# Fitting a helical minibinder to a DUF3604 domain-containing protein

Exposed aromatic rings, clustered arginines and open loop backbone make a demanding mixture for a binding site. Rings favor nonpolar cover, while charges and backbone groups need polar partners to replace the water they lose. That was the problem posed by this DUF3604 domain-containing protein from Gammaproteobacteria, whose sequence here may represent a single domain.

Target sequence: MRLFAGYDYPEEIFERSDFATLAYSQGVPMGGDLSLESSRSPTFLAQASRDAHSAGLQRMQIIRGWVEEGELKEAIFDIACDNGSPDPSTHRCADNGAQIDVTSCEIPSGYGQTQFDVSWTDPDFDPNRRAFYYARVLENPTCRWSTWEANRQGKEVRDGLPLTILERAWSSPIWVKPQ

The starting binder had 76 residues, arranged as an N-terminal loop and two helices.

Starting sequence: GLLELFEDEDDFDKAFKLFLLYMLAKEDYEDYLERAEREGETEEERREREEAEREYERAKRALAAFFEEYERRRNQ

Predicted starting complex, target first:
Amino acid sequence: MRLFAGYDYPEEIFERSDFATLAYSQGVPMGGDLSLESSRSPTFLAQASRDAHSAGLQRMQIIRGWVEEGELKEAIFDIACDNGSPDPSTHRCADNGAQIDVTSCEIPSGYGQTQFDVSWTDPDFDPNRRAFYYARVLENPTCRWSTWEANRQGKEVRDGLPLTILERAWSSPIWVKPQ
Amino acid sequence: GLLELFEDEDDFDKAFKLFLLYMLAKEDYEDYLERAEREGETEEERREREEAEREYERAKRALAAFFEEYERRRNQ
């Protein structure tokens, strides 16, 4: 998972062989600071790649955090789905048909994305607001370790334990400072 | 860059730890919420979800307090 924020990125930046050079030279990477010098909204570049030994990618989000009157506020932006459009009330994508057989725990082929590359701008950007942004990506369901272990031992999973999990990865934040 | 926002190396380290704790608490709580919405929950699971919510709220307050203190020091 990689996240950048900056200005004036080329329209087809993800297709460029010099992507990383441009992303680092025209912006800041995750964990970095972006100081706003104008009222222009920055562009965020988010990338996620499938782990070769895990499930395909289901969805990707950017989260903006900021403080108002001593309280941390959060907004979730659904920026990529493997299937359909995101539901803004649940922040979920349409069912992509990915299922895991909990008796074998084999990851099915042909489900989910191998890569998400998204250019995104905050639709509610406020140049006077100190905020941080991070990205996360969720995989299709896989077996939990407890399910895997029970199968290897020829035992049943304990009652009440969930059998599956959506694995996640996230970026470190980008800190946006008003001018 | 990052050192400009956090003029003290201790502030950078503290911010990162607070962000990490907030992230982990948020994901733990959201996992409980998703399961409860999808499948319902037992009384035990409800108690676990409520504890996860308290940890998430505590982590949010800690991160918010850090942001406000940092901004206050920069404005002196």

Nothing was measured in a laboratory, so all structures and binding effects are computed predictions. Each mutant carried one substitution, chosen by a script, and was compared with its parent, the best design up to that point.

## 1. Leucine 24 to tyrosine

With leucine 24 changed to tyrosine, the mutant was predicted to bind far better than the starting design. Leu24, in the first helix, had rested against Trp170 on a target strand, and Tyr24 kept that partner. Elsewhere, the binder's Glu71 came into contact with the target's Arg130.

A tyrosine ring offers tryptophan a broader, flatter surface than leucine does, and its hydroxyl is comfortable near water. That plausibly helped, although the contacts alone did not explain the size of the gain. This mutant became the parent.

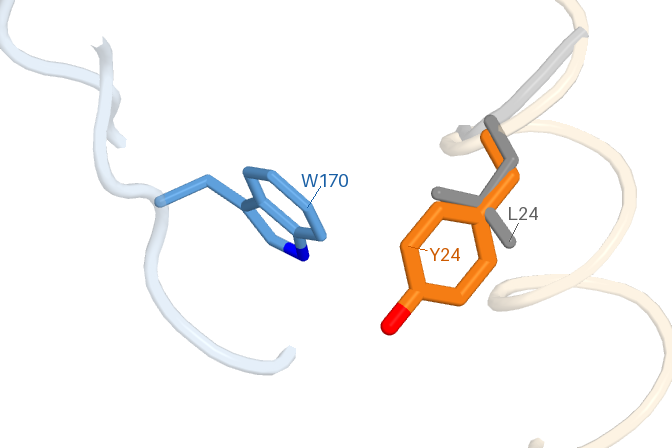
Leucine 24 to tyrosine beside target Trp170, with the old side chain in gray, the new one in orange and target residues in blue. Throughout, dashed lines are the polar contacts of just the one model drawn; some don't hold up in repeat predictions, and the text doesn't count them.

## 2. Aspartate 31 to glutamine

Changing aspartate 31 to glutamine left predicted binding about the same. In the parent, this first-helix aspartate formed a salt bridge with the target's Arg168. Glutamine still lay against that arginine, but had no charge to pair with it. The binder's Tyr56 also gained contact with target Glu74.

Exposed salt bridges often yield little once the cost of shedding water is paid, which may be why a neutral polar residue served equally well. The parent kept Asp31.

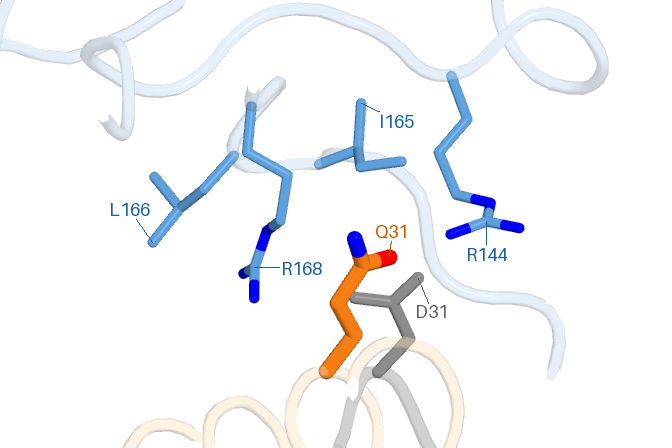
Aspartate 31 to glutamine, with target Arg144, Ile165, Leu166 and Arg168.

## 3. Arginine 35 to alanine

Substituting arginine 35 with alanine produced a better predicted binder. From the first helix, Arg35 had touched Pro162 in a target loop and hydrogen bonded to the backbone of Gly160. Alanine gave up the hydrogen bond but stayed against the proline.

Its neighbors gained contacts: binder Asp31 with target Ile165, Tyr32 with Pro162, and Glu34 with Arg92. Farther off, binder Tyr22 lost touch with target Tyr134. Removing a long, positive side chain near an arginine-rich surface probably let this stretch of helix settle closer. Ala35 was carried forward alongside Tyr24.

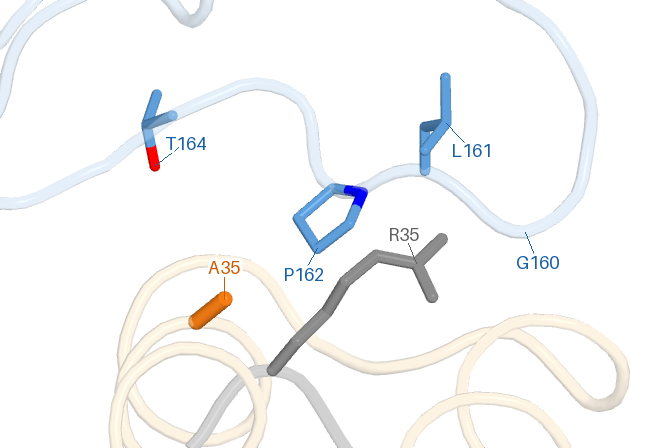
Arginine 35 to alanine, with target Gly160, Leu161, Pro162 and Thr164.

## 4. Arginine 38 to glutamate

The mutant with arginine 38 changed to glutamate was predicted to bind worse. Arg38, also in the first helix, had lain against the target's Pro141, Thr164 and Leu166, hydrogen bonding to both the side chain and backbone of Thr164. Glutamate only grazed that threonine. Binder Glu34 lost its salt bridge to target Arg92, and a new hydrogen bond from binder Tyr22 to target Tyr134 did not compensate.

Arginine combines a long hydrocarbon stem with a tip that donates hydrogen bonds. Glutamate is shorter and accepts them, so it presumably could do neither job. Arg38 stayed.

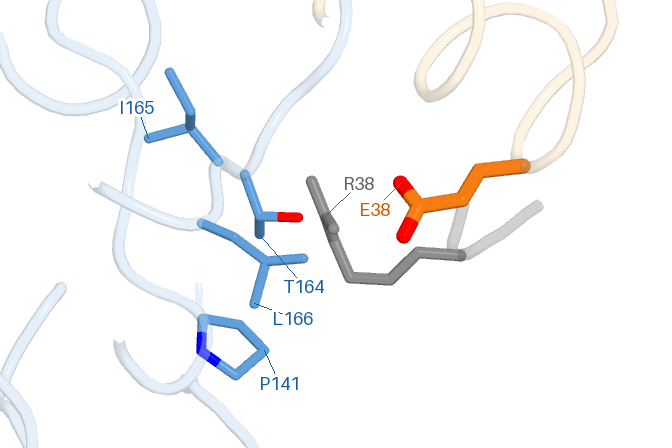
Arginine 38 to glutamate, with target Pro141, Thr164, Ile165 and Leu166.

## 5. Leucine 63 to glycine

Replacing leucine 63 with glycine gave a poorer predicted binder. Leu63 had projected from the second helix onto Leu72 and Phe132, a nonpolar patch on the target's strands. Glycine made no lasting contact, and binder Phe19 also lost touch with target Trp175.

The likely cost was leaving that patch uncovered, perhaps compounded by glycine's tendency to destabilize helices. The substitution was dropped.

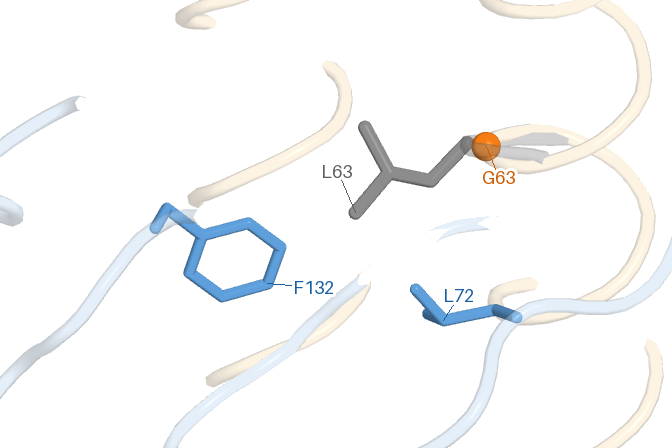
Leucine 63 to glycine, with target Leu72 and Phe132.

## 6. Phenylalanine 67 to leucine

Phenylalanine 67 to leucine made no clear difference to predicted binding. The second-helix phenylalanine had reached the target's Val67, Arg130 and Trp175, whereas leucine reached only the valine. Separately, binder Glu4 moved near the like charge of target Asp33.

A smaller hydrophobic side chain apparently sufficed, which suggested that the ring's wider reach was dispensable. With no gain, the parent retained Phe67.

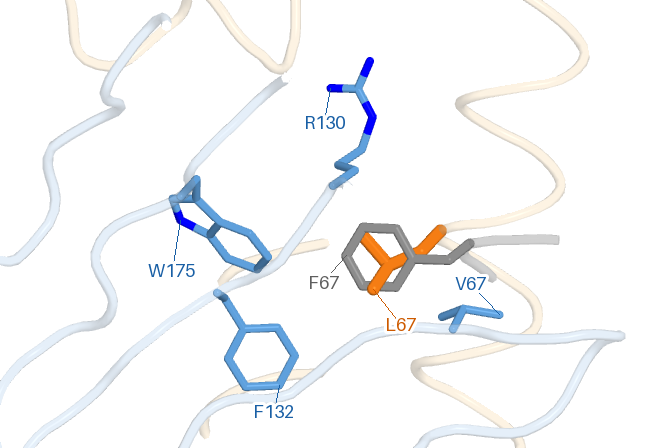
Phenylalanine 67 to leucine, with target Val67, Arg130, Phe132 and Trp175.

## 7. Arginine 74 to aspartate

When arginine 74 became aspartate, the mutant was predicted to bind about as well as its parent. Arg74, near the end of the second helix, had no persistent target partner. Aspartate formed a salt bridge with the target's Arg130, while binder Arg38 lost contact with target Leu166.

The new charge suited its surroundings, but an ion pair at a mobile, wet helix end may be worth little. It was not carried forward.

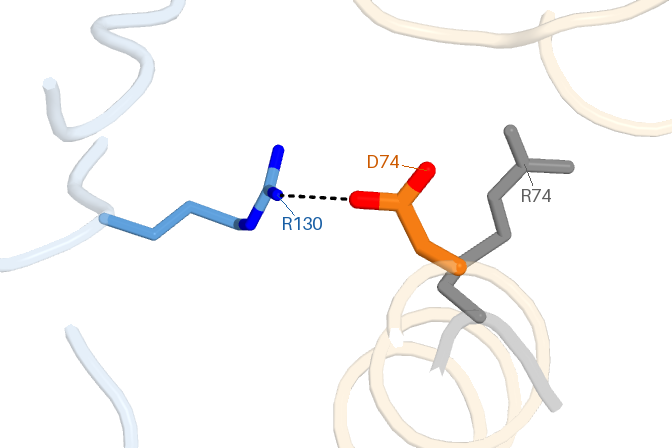
Arginine 74 to aspartate, with target Arg130.

## 8. Arginine 38 to histidine

Exchanging arginine 38 for histidine led to worse predicted binding. Histidine lost the arginine's hold on target Pro141, Thr164 and Leu166, including the hydrogen bonds, and merely brushed Arg92. As with glutamate, binder Glu39 came away from target Pro162 while binder Tyr22 gained a hydrogen bond to Tyr134. The salt bridge from binder Glu27 to target Arg136 also disappeared.

Because a largely neutral residue also fared worse, the earlier loss was probably more than a matter of negative charge. Both replacements lacked arginine's reach and its guanidinium tip, and the parent was unchanged.

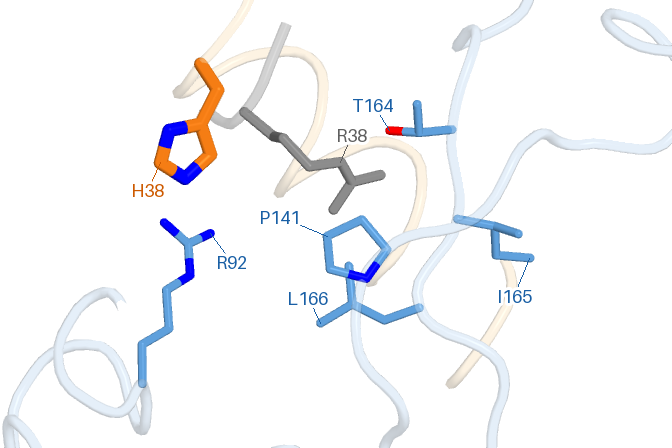
Arginine 38 to histidine, with target Arg92, Pro141, Thr164, Ile165 and Leu166.

## 9. Methionine 23 to alanine

Trimming methionine 23 to alanine yielded an equally good predicted binder, or nearly so. Met23, in the first helix, had spanned the target's Tyr134 and Trp170, and alanine kept only the tryptophan. Binder Phe19 gained contact with Trp170 and Ser172, and binder Tyr22 with Tyr134, while Glu27 lost its salt bridges to target Arg136 and Arg168.

The neighboring rings seemed to take over the surface that methionine had covered, which would explain why so large a truncation was tolerated. Met23 remained.

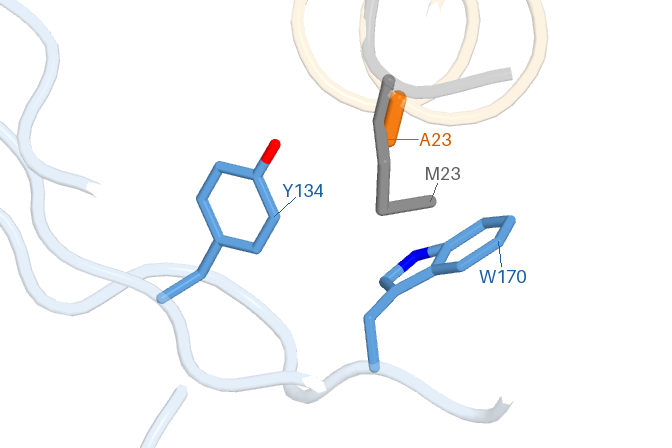
Methionine 23 to alanine, with target Tyr134 and Trp170.

## 10. Leucine 2 to isoleucine

The leucine 2 to isoleucine mutant was predicted to bind much like the parent. In the N-terminal loop, Leu2 had only skimmed the target's Gly32 and Asp33. Isoleucine sat against Asp33 and made a backbone hydrogen bond to it.

Ordering a flexible terminus carries its own cost, which may have canceled the benefit. The parent kept leucine.

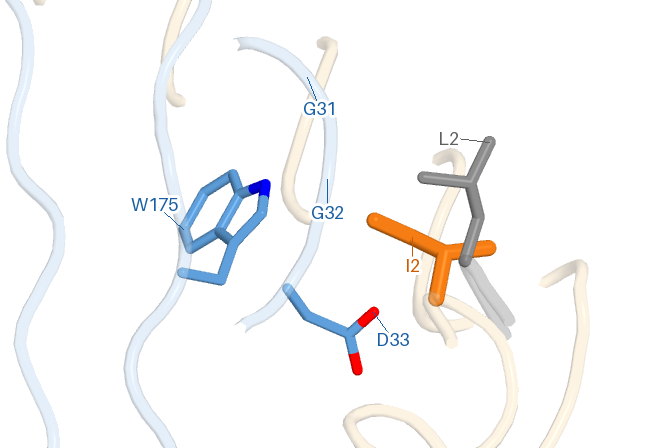
Leucine 2 to isoleucine, with target Gly31, Gly32, Asp33 and Trp175.

## 11. Glutamate 39 to valine

Turning glutamate 39 into valine made the design a poorer predicted binder. Glu39, late in the first helix, had nestled against the target's Pro162 and Leu163. It hydrogen bonded to the backbone of Leu163 and Thr164, and to the Thr164 side chain. Valine held none of these contacts. Binder Asp31 and Tyr32 also came away from the loop, and Glu34 lost a salt bridge to target Arg59.

A carboxylate is well suited to accepting hydrogen bonds from exposed backbone amides. Short, nonpolar valine cannot, and its arrival apparently loosened the surrounding interface. Glu39 was retained.

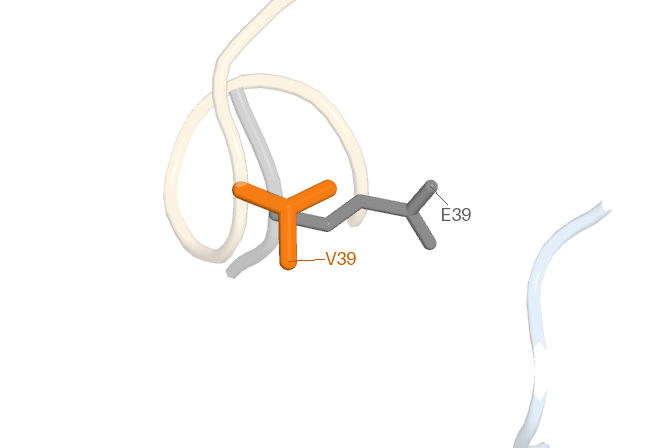
Glutamate 39 to valine, with the old binder laid onto the new pose and no target residue near enough to be drawn.

## 12. Phenylalanine 12 to alanine

Predicted binding was essentially unchanged when phenylalanine 12 was replaced by alanine. Phe12, early in the first helix, had only glancing contact with the target's Trp175, and alanine had no consistent partner. Binder Leu2 moved onto Trp175, while Glu4 approached the like-charged target Asp33.

The ring evidently contributed little to the interface despite its size. The parent stayed as it was.

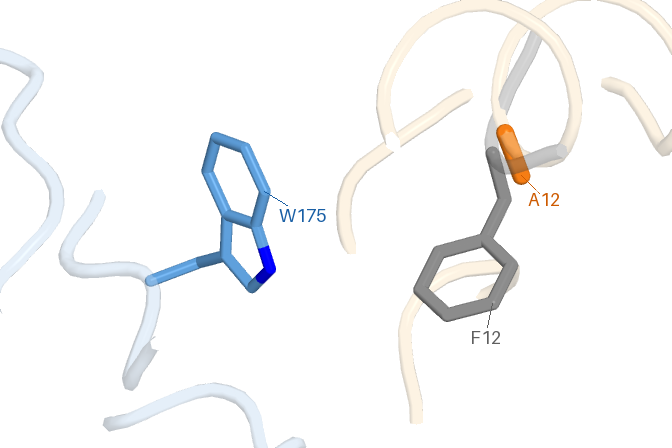
Phenylalanine 12 to alanine, with target Trp175.

## 13. Glutamate 39 to threonine

With threonine in place of glutamate 39, the mutant was predicted to bind worse. Like valine, threonine lost the contacts with target Pro162 and Leu163 and the hydrogen bonds to Leu163 and Thr164. Binder Glu48 found a salt bridge with target Arg158, but Glu27 lost its bridge to Arg136.

A hydroxyl was therefore no substitute for the carboxylate. Valine and threonine are both short, uncharged and branched near the backbone, so lost reach, lost charge and poorer helix formation could all have contributed. The parent again kept Glu39.

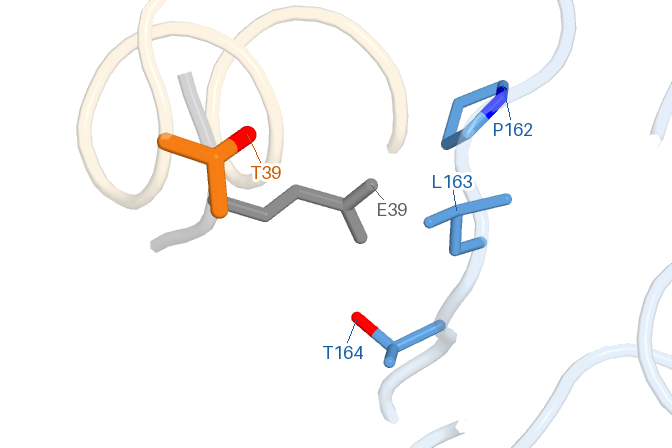
Glutamate 39 to threonine, with target Pro162, Leu163 and Thr164.

## 14. Phenylalanine 67 to histidine

Changing phenylalanine 67 to histidine gave a far poorer predicted binder. Histidine still touched the target's Val67 and Trp175, losing only Arg130. Leucine had lost that arginine too without penalty, so the missing contact could not by itself explain the drop.

Polarity was the likelier cause. Placing histidine's ring nitrogens against nonpolar residues can strip them of water without supplying new partners. This position seemed to need hydrophobicity more than a ring, and Phe67 was kept.

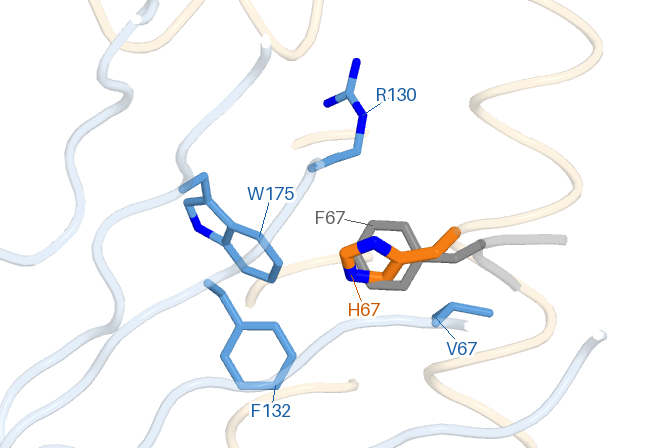
Phenylalanine 67 to histidine, with target Val67, Arg130, Phe132 and Trp175.

## 15. Leucine 2 to lysine

Leucine 2 to lysine was predicted to bind neither better nor worse. Where leucine had lightly touched target Gly32 and Asp33, lysine grazed only Asp33 and formed no salt bridge.

Together with the isoleucine result, this suggested a loosely held position with little chemical preference. Leu2 stayed.

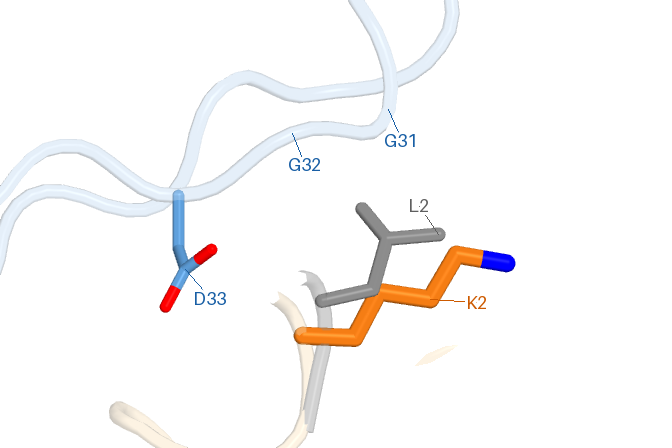
Leucine 2 to lysine, with target Gly31, Gly32 and Asp33.

## 16. Glutamate 4 to lysine

Switching glutamate 4 to lysine resulted in a comparable predicted binder. From the N-terminal loop, both side chains made only marginal contact with the target's Asp33.

Reversing a charge near an aspartate can help in principle, but these groups probably stayed too well hydrated to influence each other much. The substitution was not kept.

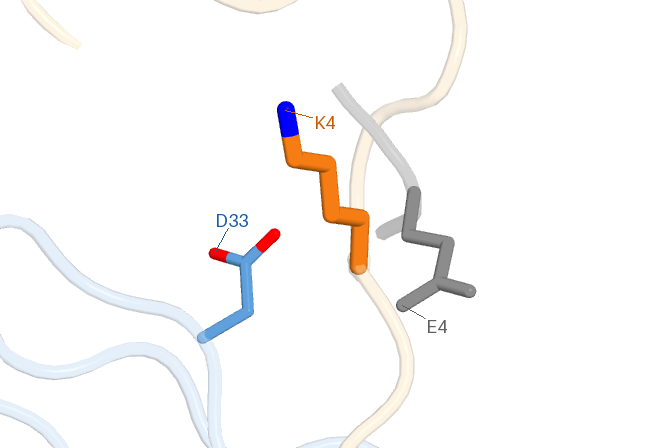
Glutamate 4 to lysine, with target Asp33.

## What this target wants from a binder

The best design was mutant 3, which combined leucine 24 to tyrosine with arginine 35 to alanine. It was predicted to bind far better than the starting design, and its interface was modelled with confidence.

Final sequence: GLLELFEDEDDFDKAFKLFLLYMYAKEDYEDYLEAAEREGETEEERREREEAEREYERAKRALAAFFEEYERRRNQ

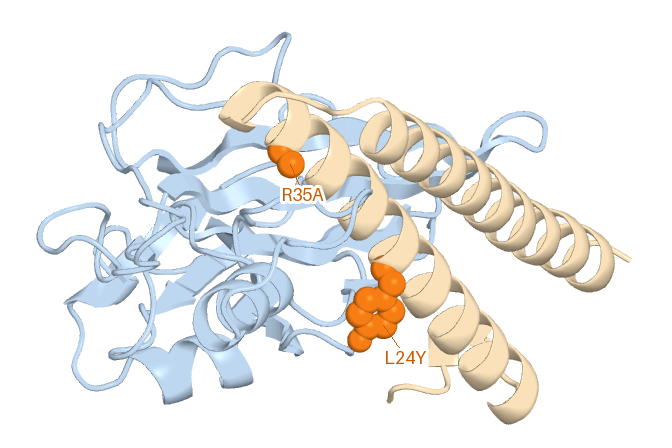
The whole final complex, with the target in pale blue, the binder in pale orange and the side chains that differ from the start as orange spheres.

On the target's strands, the predictions favored nonpolar cover: tyrosine at binder position 24 against Trp170, leucine at 63 over Leu72 and Phe132, and phenylalanine or leucine at 67 against Val67. Glycine at 63 and, above all, histidine at 67 were the choices to avoid. Binder Phe19 and Tyr22 also covered this face, and Glu27, Glu30 and Glu34 paired with target arginines, but none of these was tested by substitution.

Along the target loop from Pro162 to Leu166, the predictions favored a small residue at binder position 35, followed by long hydrogen-bonding side chains, Arg38 and Glu39. Every shorter replacement tried at those last two positions weakened predicted binding. Positions 2, 4, 12, 23, 31 and 74 tolerated the substitutions tried, and an extra contact at either end of the binder brought no predicted gain.